# Designing a minibinder for a Phyllobacteriaceae restriction endonuclease

The target is a restriction endonuclease from Phyllobacteriaceae, possibly a single domain of the protein. Its site mixes positively charged arginines and lysines with aromatic and other nonpolar side chains. A binder must cover greasy surface while accommodating charges that are costly to take out of water. All structures and binding changes here are computed predictions, not laboratory measurements.

Target sequence: MCIQTLRRAAALKQNFCCWYCDFQMWERNCEEFARKHNISVGEAKRFQCTAEHLIARRDGGTDIASNIVAACLFCNRTRHRMPSALTHKRYRHRVSRAIRKKKWHPSSIHAALGGVCR

Starting binder, a helical design of 76 residues: MSEEAAELIRELARLLASPRDQPEERDALLNRLRELMGEDETDEIFVEMMSLGYSDEAAIEEYVEKVRRRRRRRRR

In silico complex, binder last:
């Protein structure tokens, strides 16, 4: 099964909410998402729905349904560029803490999309 | 904040603004910054840098000063 099929299945199960930050994601129309949330297209690009490997490929993770969740572009990029690879559970907790403090995304994003998926 | 930490932040900002991926250099800068400032503040700085595009040295210096002001407030 291709990675994009796995991503979409995960996103549907998650109601298109990011696995880590719980903000809404878009799949096909960044401009529509930007208009809906009254943010710039540049800001909206961070919420592109991506396939997230819970166990990274460099750690032996494979493209199977149990290893793939849907995460926004920002959360996916940030996790895999950090020097210490946190487990997905530890990373999720860290992101949750930052979200509660409104320090994960820029202040304008927290204000505009303040209704995270519940 | 030490001058070493400030220079590491500048170097990291310049590296992240570059279109070329340099993961070994990035990891080295982040590890050293973590030694100086701790894991939580280093993660905060990294996330802010990932969120911002830096166009020039003036923007980088403005960010460095933002970090300095935030650290002064937190020492209370």
């Amino acid at each position: 099964m291709c990675i994009q099929t796995l991503r979409r299945a995960a996103a549907l199960k998650q109601n298109f909410c990011c696995w880590y930050c719980d903000f809404q994601m878009w799949e096909r129309n960044c401009e529509e998402f930007a208009r809906k949330h009254n943010i710039s297209v540049g800001e909206a690009k961070r919420f592109q729905c991506t396939a997230e490997h819970l166990i990274a490929r460099r750690d032996g993770g494979t493209d199977i349904a149990s290893n793939i969740v849907a995460a926004c572009l920002f959360c996916n990029r940030t996790r895999h560029r950090m020097p210490s690879a946190l487990t997905h559970k530890r990373y999720r907790h860290r992101v949750s803490r930052a979200i509660r403090k409104k320090k994960w995304h820029p202040s304008s994003i927290h204000a505009a999309l303040g209704g995270v998926c519940r | 904040m030490s001058e070493e930490a400030a220079e590491l932040i500048r170097e990291l900002a310049r590296l992240l603004a570059s279109p070329r991926d340099q993961p070994e250099e990035r990891d080295a800068l982040l590890n050293r910054l973590r030694e100086l400032m701790g894991e939580d503040e280093t993660d905060e700085i990294f996330v802010e840098m990932m969120s911002l595009g830096y166009s020039d040295e003036a923007a980088i210096e403005e960010y460095v000063e933002k970090v300095r002001r935030r650290r002064r407030r937190r020492r209370r």

Each variant is made from the best design so far, called the parent, and compared with it.

## R72A

The binder's R72, in helix 4, has no steady contact with the target. Does trimming it to alanine matter?

Result: Predicted binding is essentially unchanged, and the parent stays. A72 makes no steady contact either, so this arginine seems dispensable.

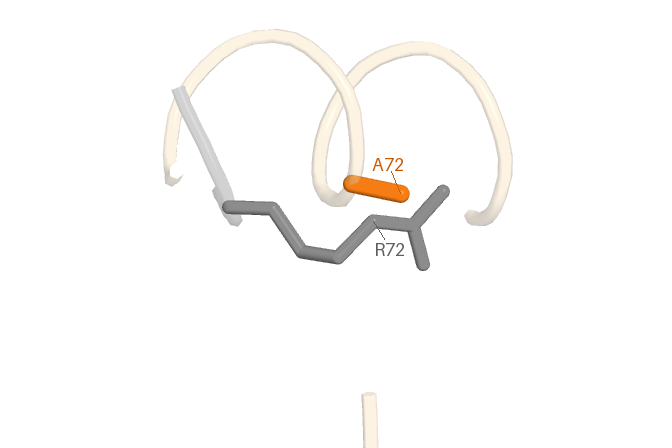
R72A, with no target residue near enough to draw; close-ups show the old side chain in gray, the new in orange and target residues in blue. In every panel, a dashed line is a polar contact in that particular model; the text counts only contacts that most of the models share.

## I45T

The binder's I45, in helix 3, also lacks a lasting target contact. What happens with the smaller, more polar threonine?

Result: Predicted binding is improved, and this variant becomes the parent. T45 does not engage the target, so the contacts leave the gain unexplained.

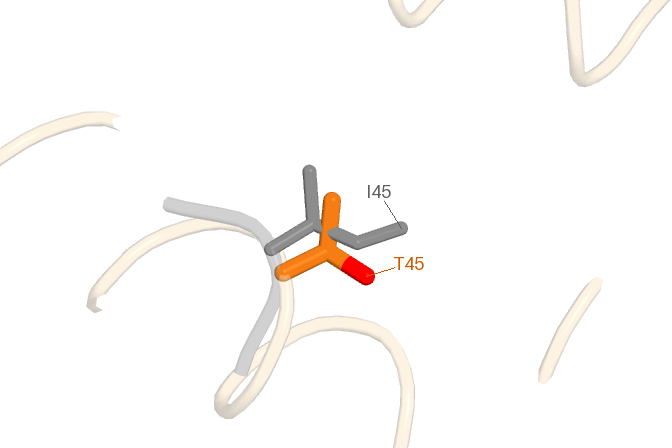
I45T, with no target residue close enough to show.

## S51N

In helix 3, the binder's S51 hydrogen-bonds to the target's R46 and rests against its P106. How does a larger polar residue, asparagine, fare?

Result: The parent stays, with predicted binding about unchanged. N51 keeps those contacts, packs against the target's F74 and hydrogen-bonds to the backbone of its W104. Burying an amide may cost as much as these additions return.

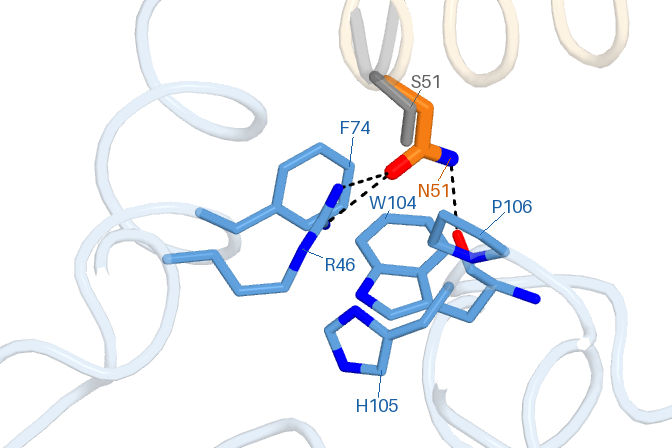
S51N beside the target's R46, F74, W104, H105 and P106.

## R26Q

The binder's R26, in helix 2, lies against the target's R81 and hydrogen-bonds to its backbone, bringing like charges close. What does neutral glutamine do here?

Result: Predicted binding is reduced, and the mutation is dropped. The variant has no reliable modelled pose. Arginine's reach and backbone bond may be worth more than the repulsion costs.

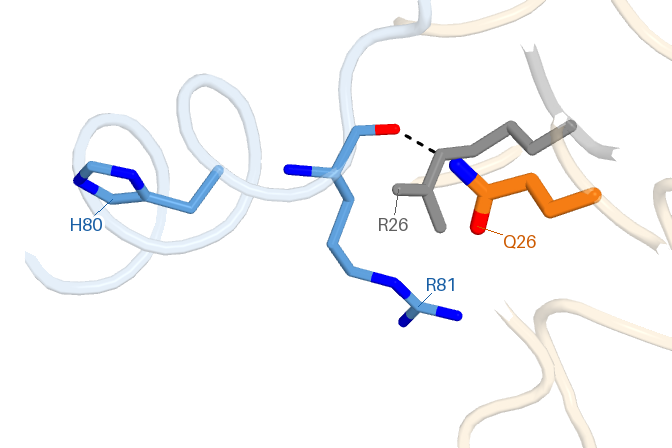
R26Q near the target's H80 and R81.

## R26K

Lysine is long and positive, like the binder's R26, but ends in a small amine. How does it compare opposite the target's R81?

Result: Predicted binding is roughly unchanged, so arginine stays. K26 keeps the hydrogen bond to the backbone of R81, without the packing or the close approach of like charges. Taken with R26Q, this suggests that a long, positive donor suits that backbone.

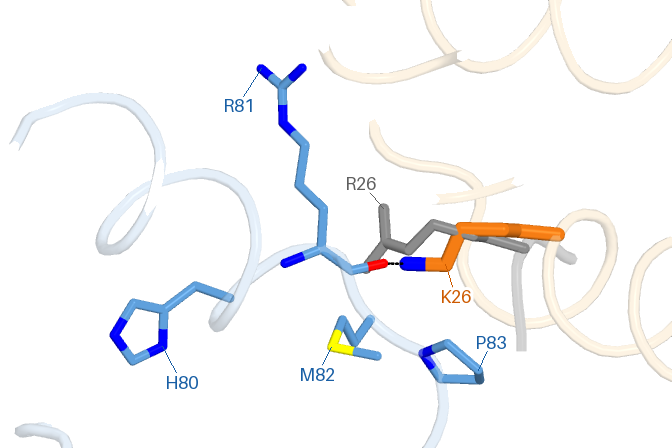
R26K with the target's H80, R81, M82 and P83.

## E39P

In the parent, the binder's E39 in helix 3 forms a salt bridge with the target's R94. What follows from substituting proline?

Result: Predicted binding is reduced, and the parent stands. P39 has no steady target contact. The binder's D43 gains packing against the target's M82, while its D27 leaves the target's P83. The missing salt bridge is a plausible cause, though proline may also alter the helix.

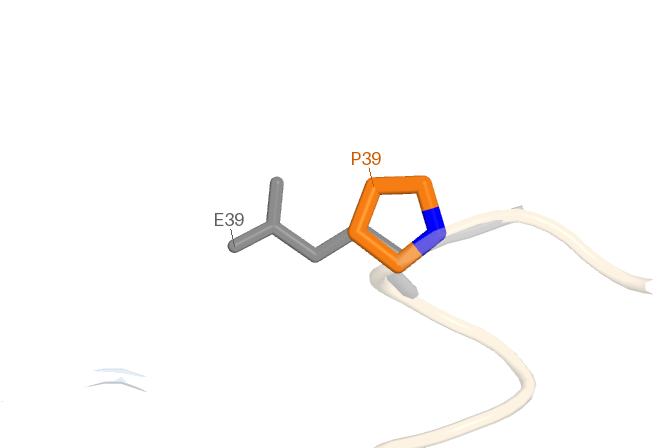
E39P, with the old binder laid onto the new pose and no target residue near enough to draw.

## E39Q

Glutamine has the length of the binder's E39 without the charge that pairs with the target's R94. How does this exchange turn out?

Result: Predicted binding is about unchanged, and E39 is retained. Q39 instead touches and hydrogen-bonds to the target's S84, and the binder's D43 gains contacts with the target's M82, P83 and S84. Meanwhile the binder loses R26's backbone bond, D27's packing on the target's P83 and E44's salt bridge to the target's K103. The gains and losses appear to balance.

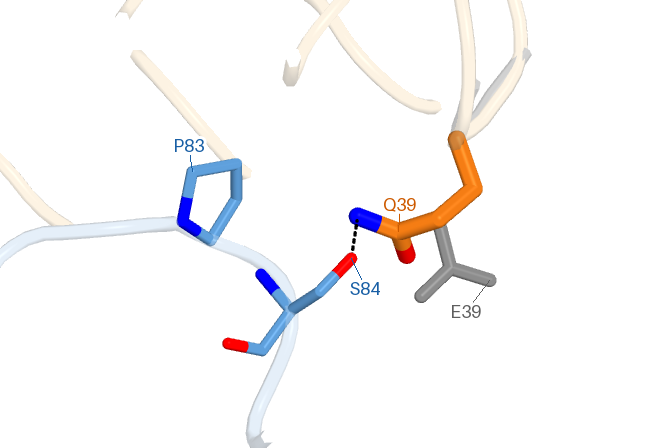
E39Q by the target's P83 and S84, with the old binder laid onto the new pose.

## E39T

Threonine is polar, short and branched near the backbone. What happens when it replaces the binder's E39, partner of the target's R94?

Result: Predicted binding is greatly reduced, and the variant is discarded. No dependable pose emerges. Threonine probably cannot reach either the partner glutamate uses or the one glutamine finds.

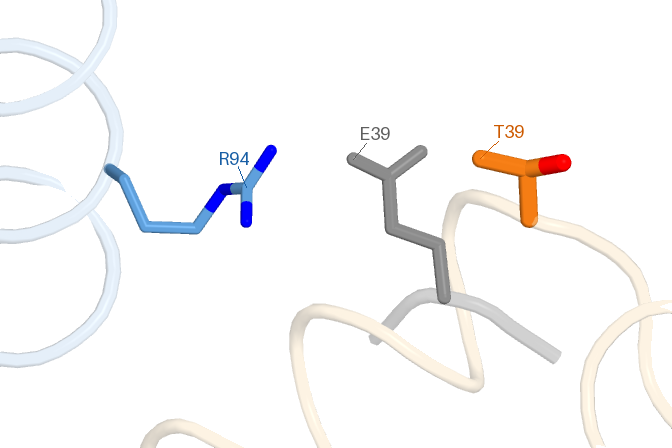
E39T and the target's R94.

## R26L and D40S

This variant puts leucine at the binder's R26, which bonds to the backbone of the target's R81. It also puts serine at the binder's D40 in helix 3, which forms a salt bridge with the target's R97. How does the pair fare?

Result: Predicted binding is sharply reduced, and neither mutation is kept. The binder's placement becomes uncertain. Leucine's side chain cannot hydrogen-bond and serine cannot form a salt bridge, but their separate effects are unknown.

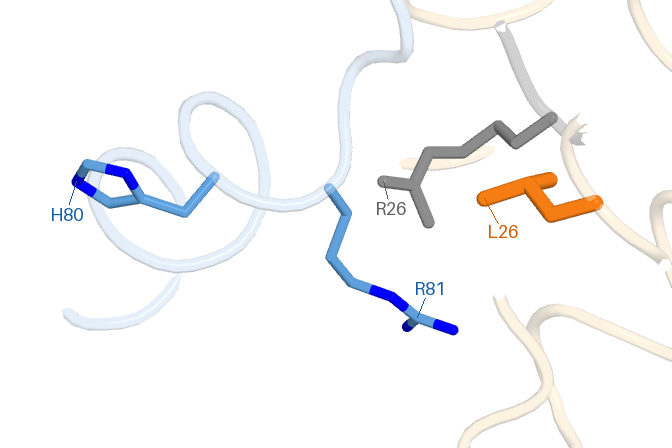
R26L, one of the paired mutations, near the target's H80 and R81.

## E39N

Asparagine carries glutamine's amide on a chain one carbon shorter. What does it do in place of the binder's E39, opposite the target's R94?

Result: The parent stays, as predicted binding is greatly reduced. There is no trustworthy pose to inspect. Since glutamine is tolerated while asparagine, threonine and proline are not, a long polar side chain seems to matter more here than charge.

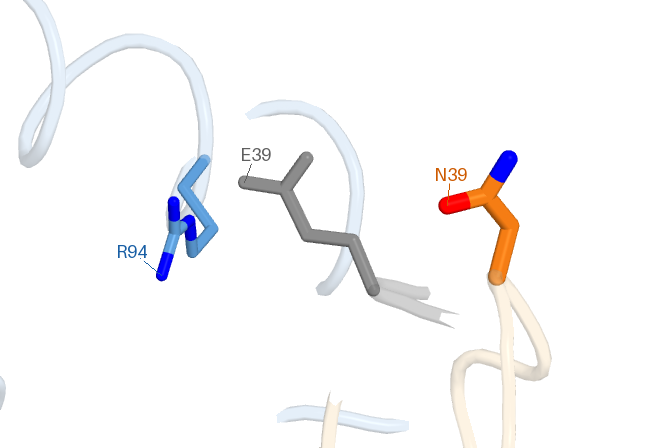
E39N near the target's R94, with the variant laid onto the earlier design's pose.

## E44R

The binder's E44, in helix 3, forms a salt bridge with the target's K103. What does reversing its charge do?

Result: Predicted binding is reduced, so glutamate stays. The variant finds no convincing pose. Arginine would replace attraction with repulsion on an already positive surface, which likely accounts for the drop.

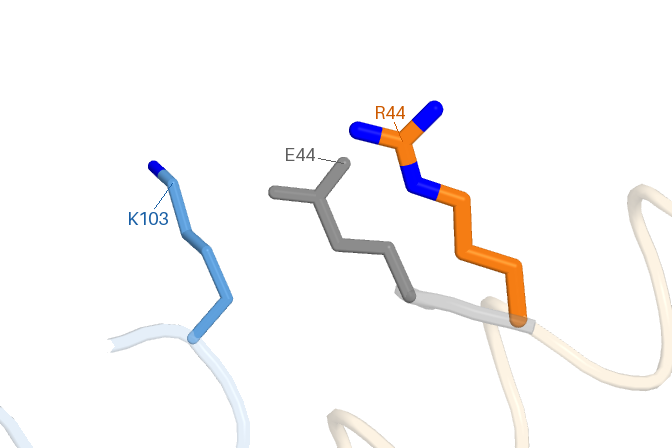
E44R and the target's K103.

## L30F

The binder's L30, in helix 2, sits against the target's P83. How does a larger, aromatic side chain compare?

Result: Predicted binding is improved, making this the new parent. F30 still covers P83, and the binder's F46 now touches it too. The binder's D43 gains packing on the target's M82 and a hydrogen bond to its S84. Aromatic faces often stack well on proline, and the ring may help seat this loop against the binder.

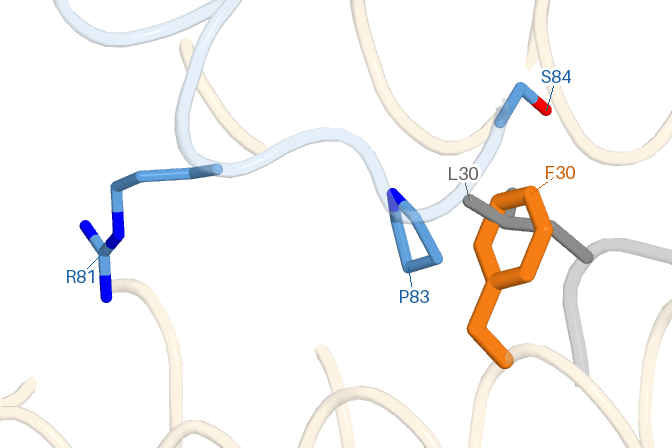
L30F with the target's R81, P83 and S84.

## Y54K

The binder's Y54 lies in a loop and has no steady target contact. What is the effect of lysine there?

Result: The mutation is carried forward, because predicted binding is improved. K54 makes no steady contact, and the binder's D43 loses its hydrogen bond to the target's S84. These contacts do not account for the gain.

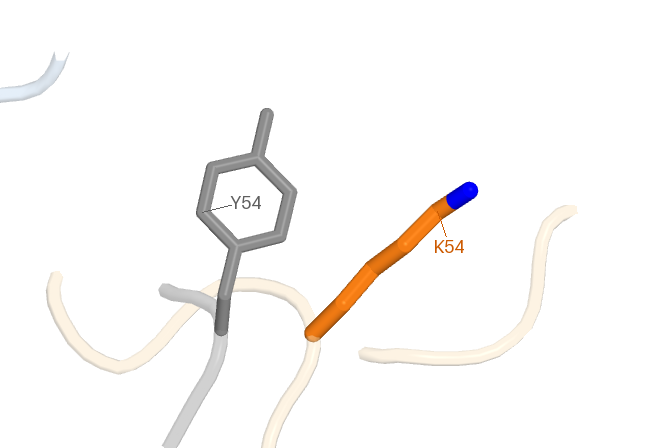
Y54K, with no target residue near enough to draw.

## D43F

In helix 3, the binder's D43 packs against the target's M82 and forms a salt bridge with its R94. What happens when phenylalanine takes its place?

Result: Predicted binding is greatly reduced, and the parent is kept. F43 touches the target's M82, L86, Y91, R94 and W104, but the salt bridge is gone and the pose shifts. The binder gains bonds from D27 to the target's S84 and from E39 to the target's R90. However, its F46 comes off the target's R81, and its V47 off the target's F74. The bulky ring probably gains its contacts by displacing the central packing.

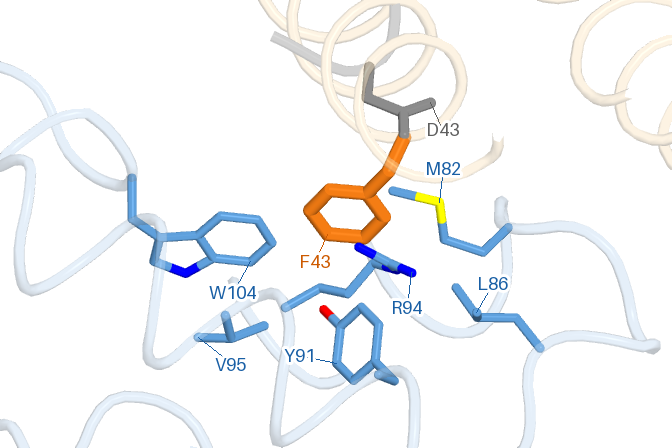
D43F among the target's M82, L86, Y91, R94, V95 and W104.

## M50Q

The binder's M50, in helix 3, nestles against the target's F74, R77, T78 and R81. How does glutamine, similar in length but polar, perform?

Result: Predicted binding is reduced, so methionine remains. Q50 still packs on the target's F74 and R81 and hydrogen-bonds to its T78 and R81, but leaves R77. The binder's F46 loses the target's P83, and its R70 nears the like charge of the target's K103. The new hydrogen bonds apparently do not repay the loss of nonpolar packing.

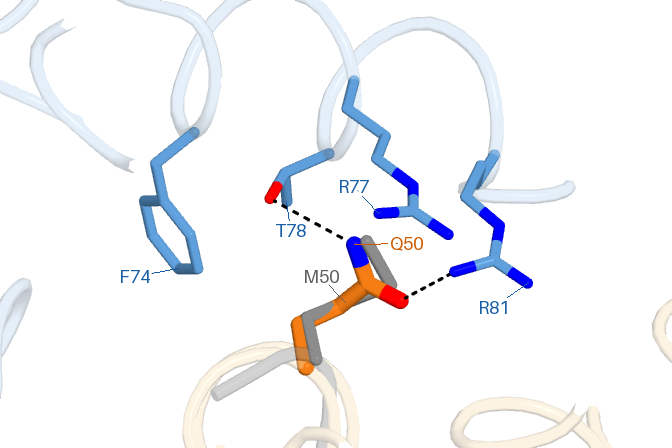
M50Q with the target's F74, R77, T78 and R81.

## S51N on the current parent

The binder's S51 still contacts the target's R46 and P106. What does asparagine do now that L30F and Y54K are present?

Result: Once again predicted binding is essentially unchanged, and serine stays. N51 makes the same additional contacts with the target's F74 and W104, while the binder's V47 loses its packing on that F74. The extra contacts seem to bring no net benefit in either setting.

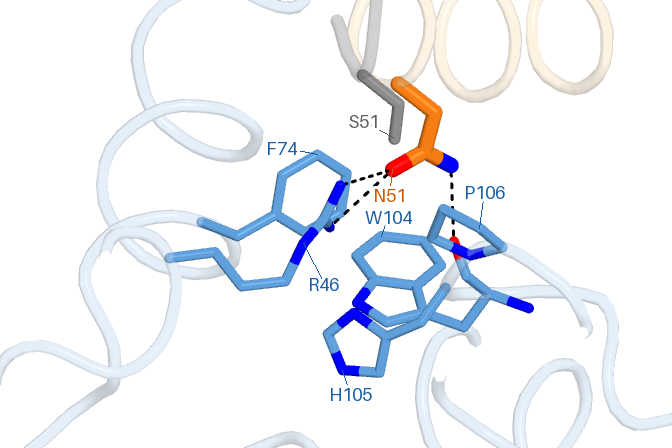
S51N amid the target's R46, F74, W104, H105 and P106.

## R34V and E62A

Neither the binder's R34, in helix 2, nor its E62, in helix 4, steadily touches the target. What comes of changing them to valine and alanine together?

Result: Predicted binding is improved, and both mutations enter the parent. Neither new residue makes a steady target contact. Elsewhere, the binder's L16 meets the target's R81, its D27 bonds to the backbone of the target's S84, and its F30 reaches the target's M82. The binder's D43 leaves M82, and its F46 leaves the target's P83. An indirect adjustment of the fit is plausible, but neither mutation can be credited alone.

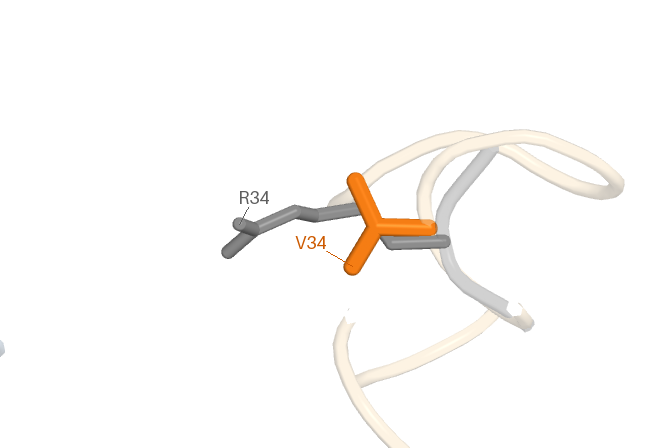
R34V, with the old binder laid onto the new pose and no target residue close enough to draw.

## F46M

The binder's F46, in helix 3, packs against the target's T78, R81 and M82. How does flexible methionine compare with the ring?

Result: Predicted binding is reduced, and phenylalanine is retained. The binder's M46 still touches the target's R81 and M82 but loses T78. The broad, rigid ring probably fills this space better.

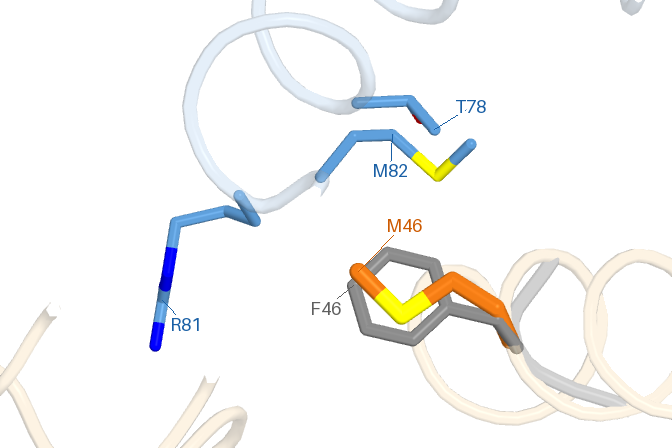
F46M beside the target's T78, R81 and M82.

## The best design

The best design carries L30F, R34V, I45T, Y54K and E62A. Its predicted binding is greatly improved over the start, and its interface is modelled with confidence.

Final sequence: MSEEAAELIRELARLLASPRDQPEERDALFNRLVELMGEDETDETFVEMMSLGKSDEAAIEAYVEKVRRRRRRRRR

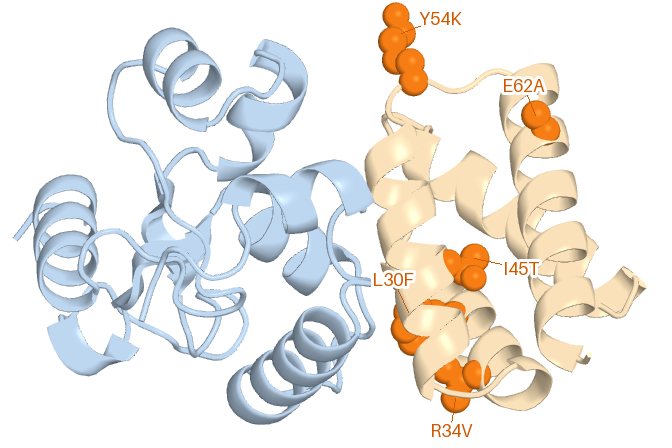
The whole final complex, with the target in pale blue, the binder in pale orange and side chains that differ from the start as orange spheres.

## What this target wants from a binder

The predictions favor a nonpolar center: phenylalanine at binder position 46 and methionine at 50, covering the target's stretch from F74 to M82. Beside them, the binder's V47 meets the target's F74 and W104. An aromatic ring at binder position 30 suits the target's P83.

Around this center, the favored design faces the target's R94, R97, K101 and K103 with the acidic binder residues E39, D40, D43 and E44. Binder position 39 appears to need a long polar side chain, glutamate or glutamine. Position 26 favors arginine or lysine, bonding to the backbone of the target's R81, while position 51 accepts serine or asparagine against the target's R46.

The predictions argue against short residues or proline at binder position 39, glutamine at 26 or 50, a bulky ring at 43, a positive charge at 44 and methionine at 46. They also favor exploring positions outside the interface, where several of the retained mutations lie, over simply adding contacts.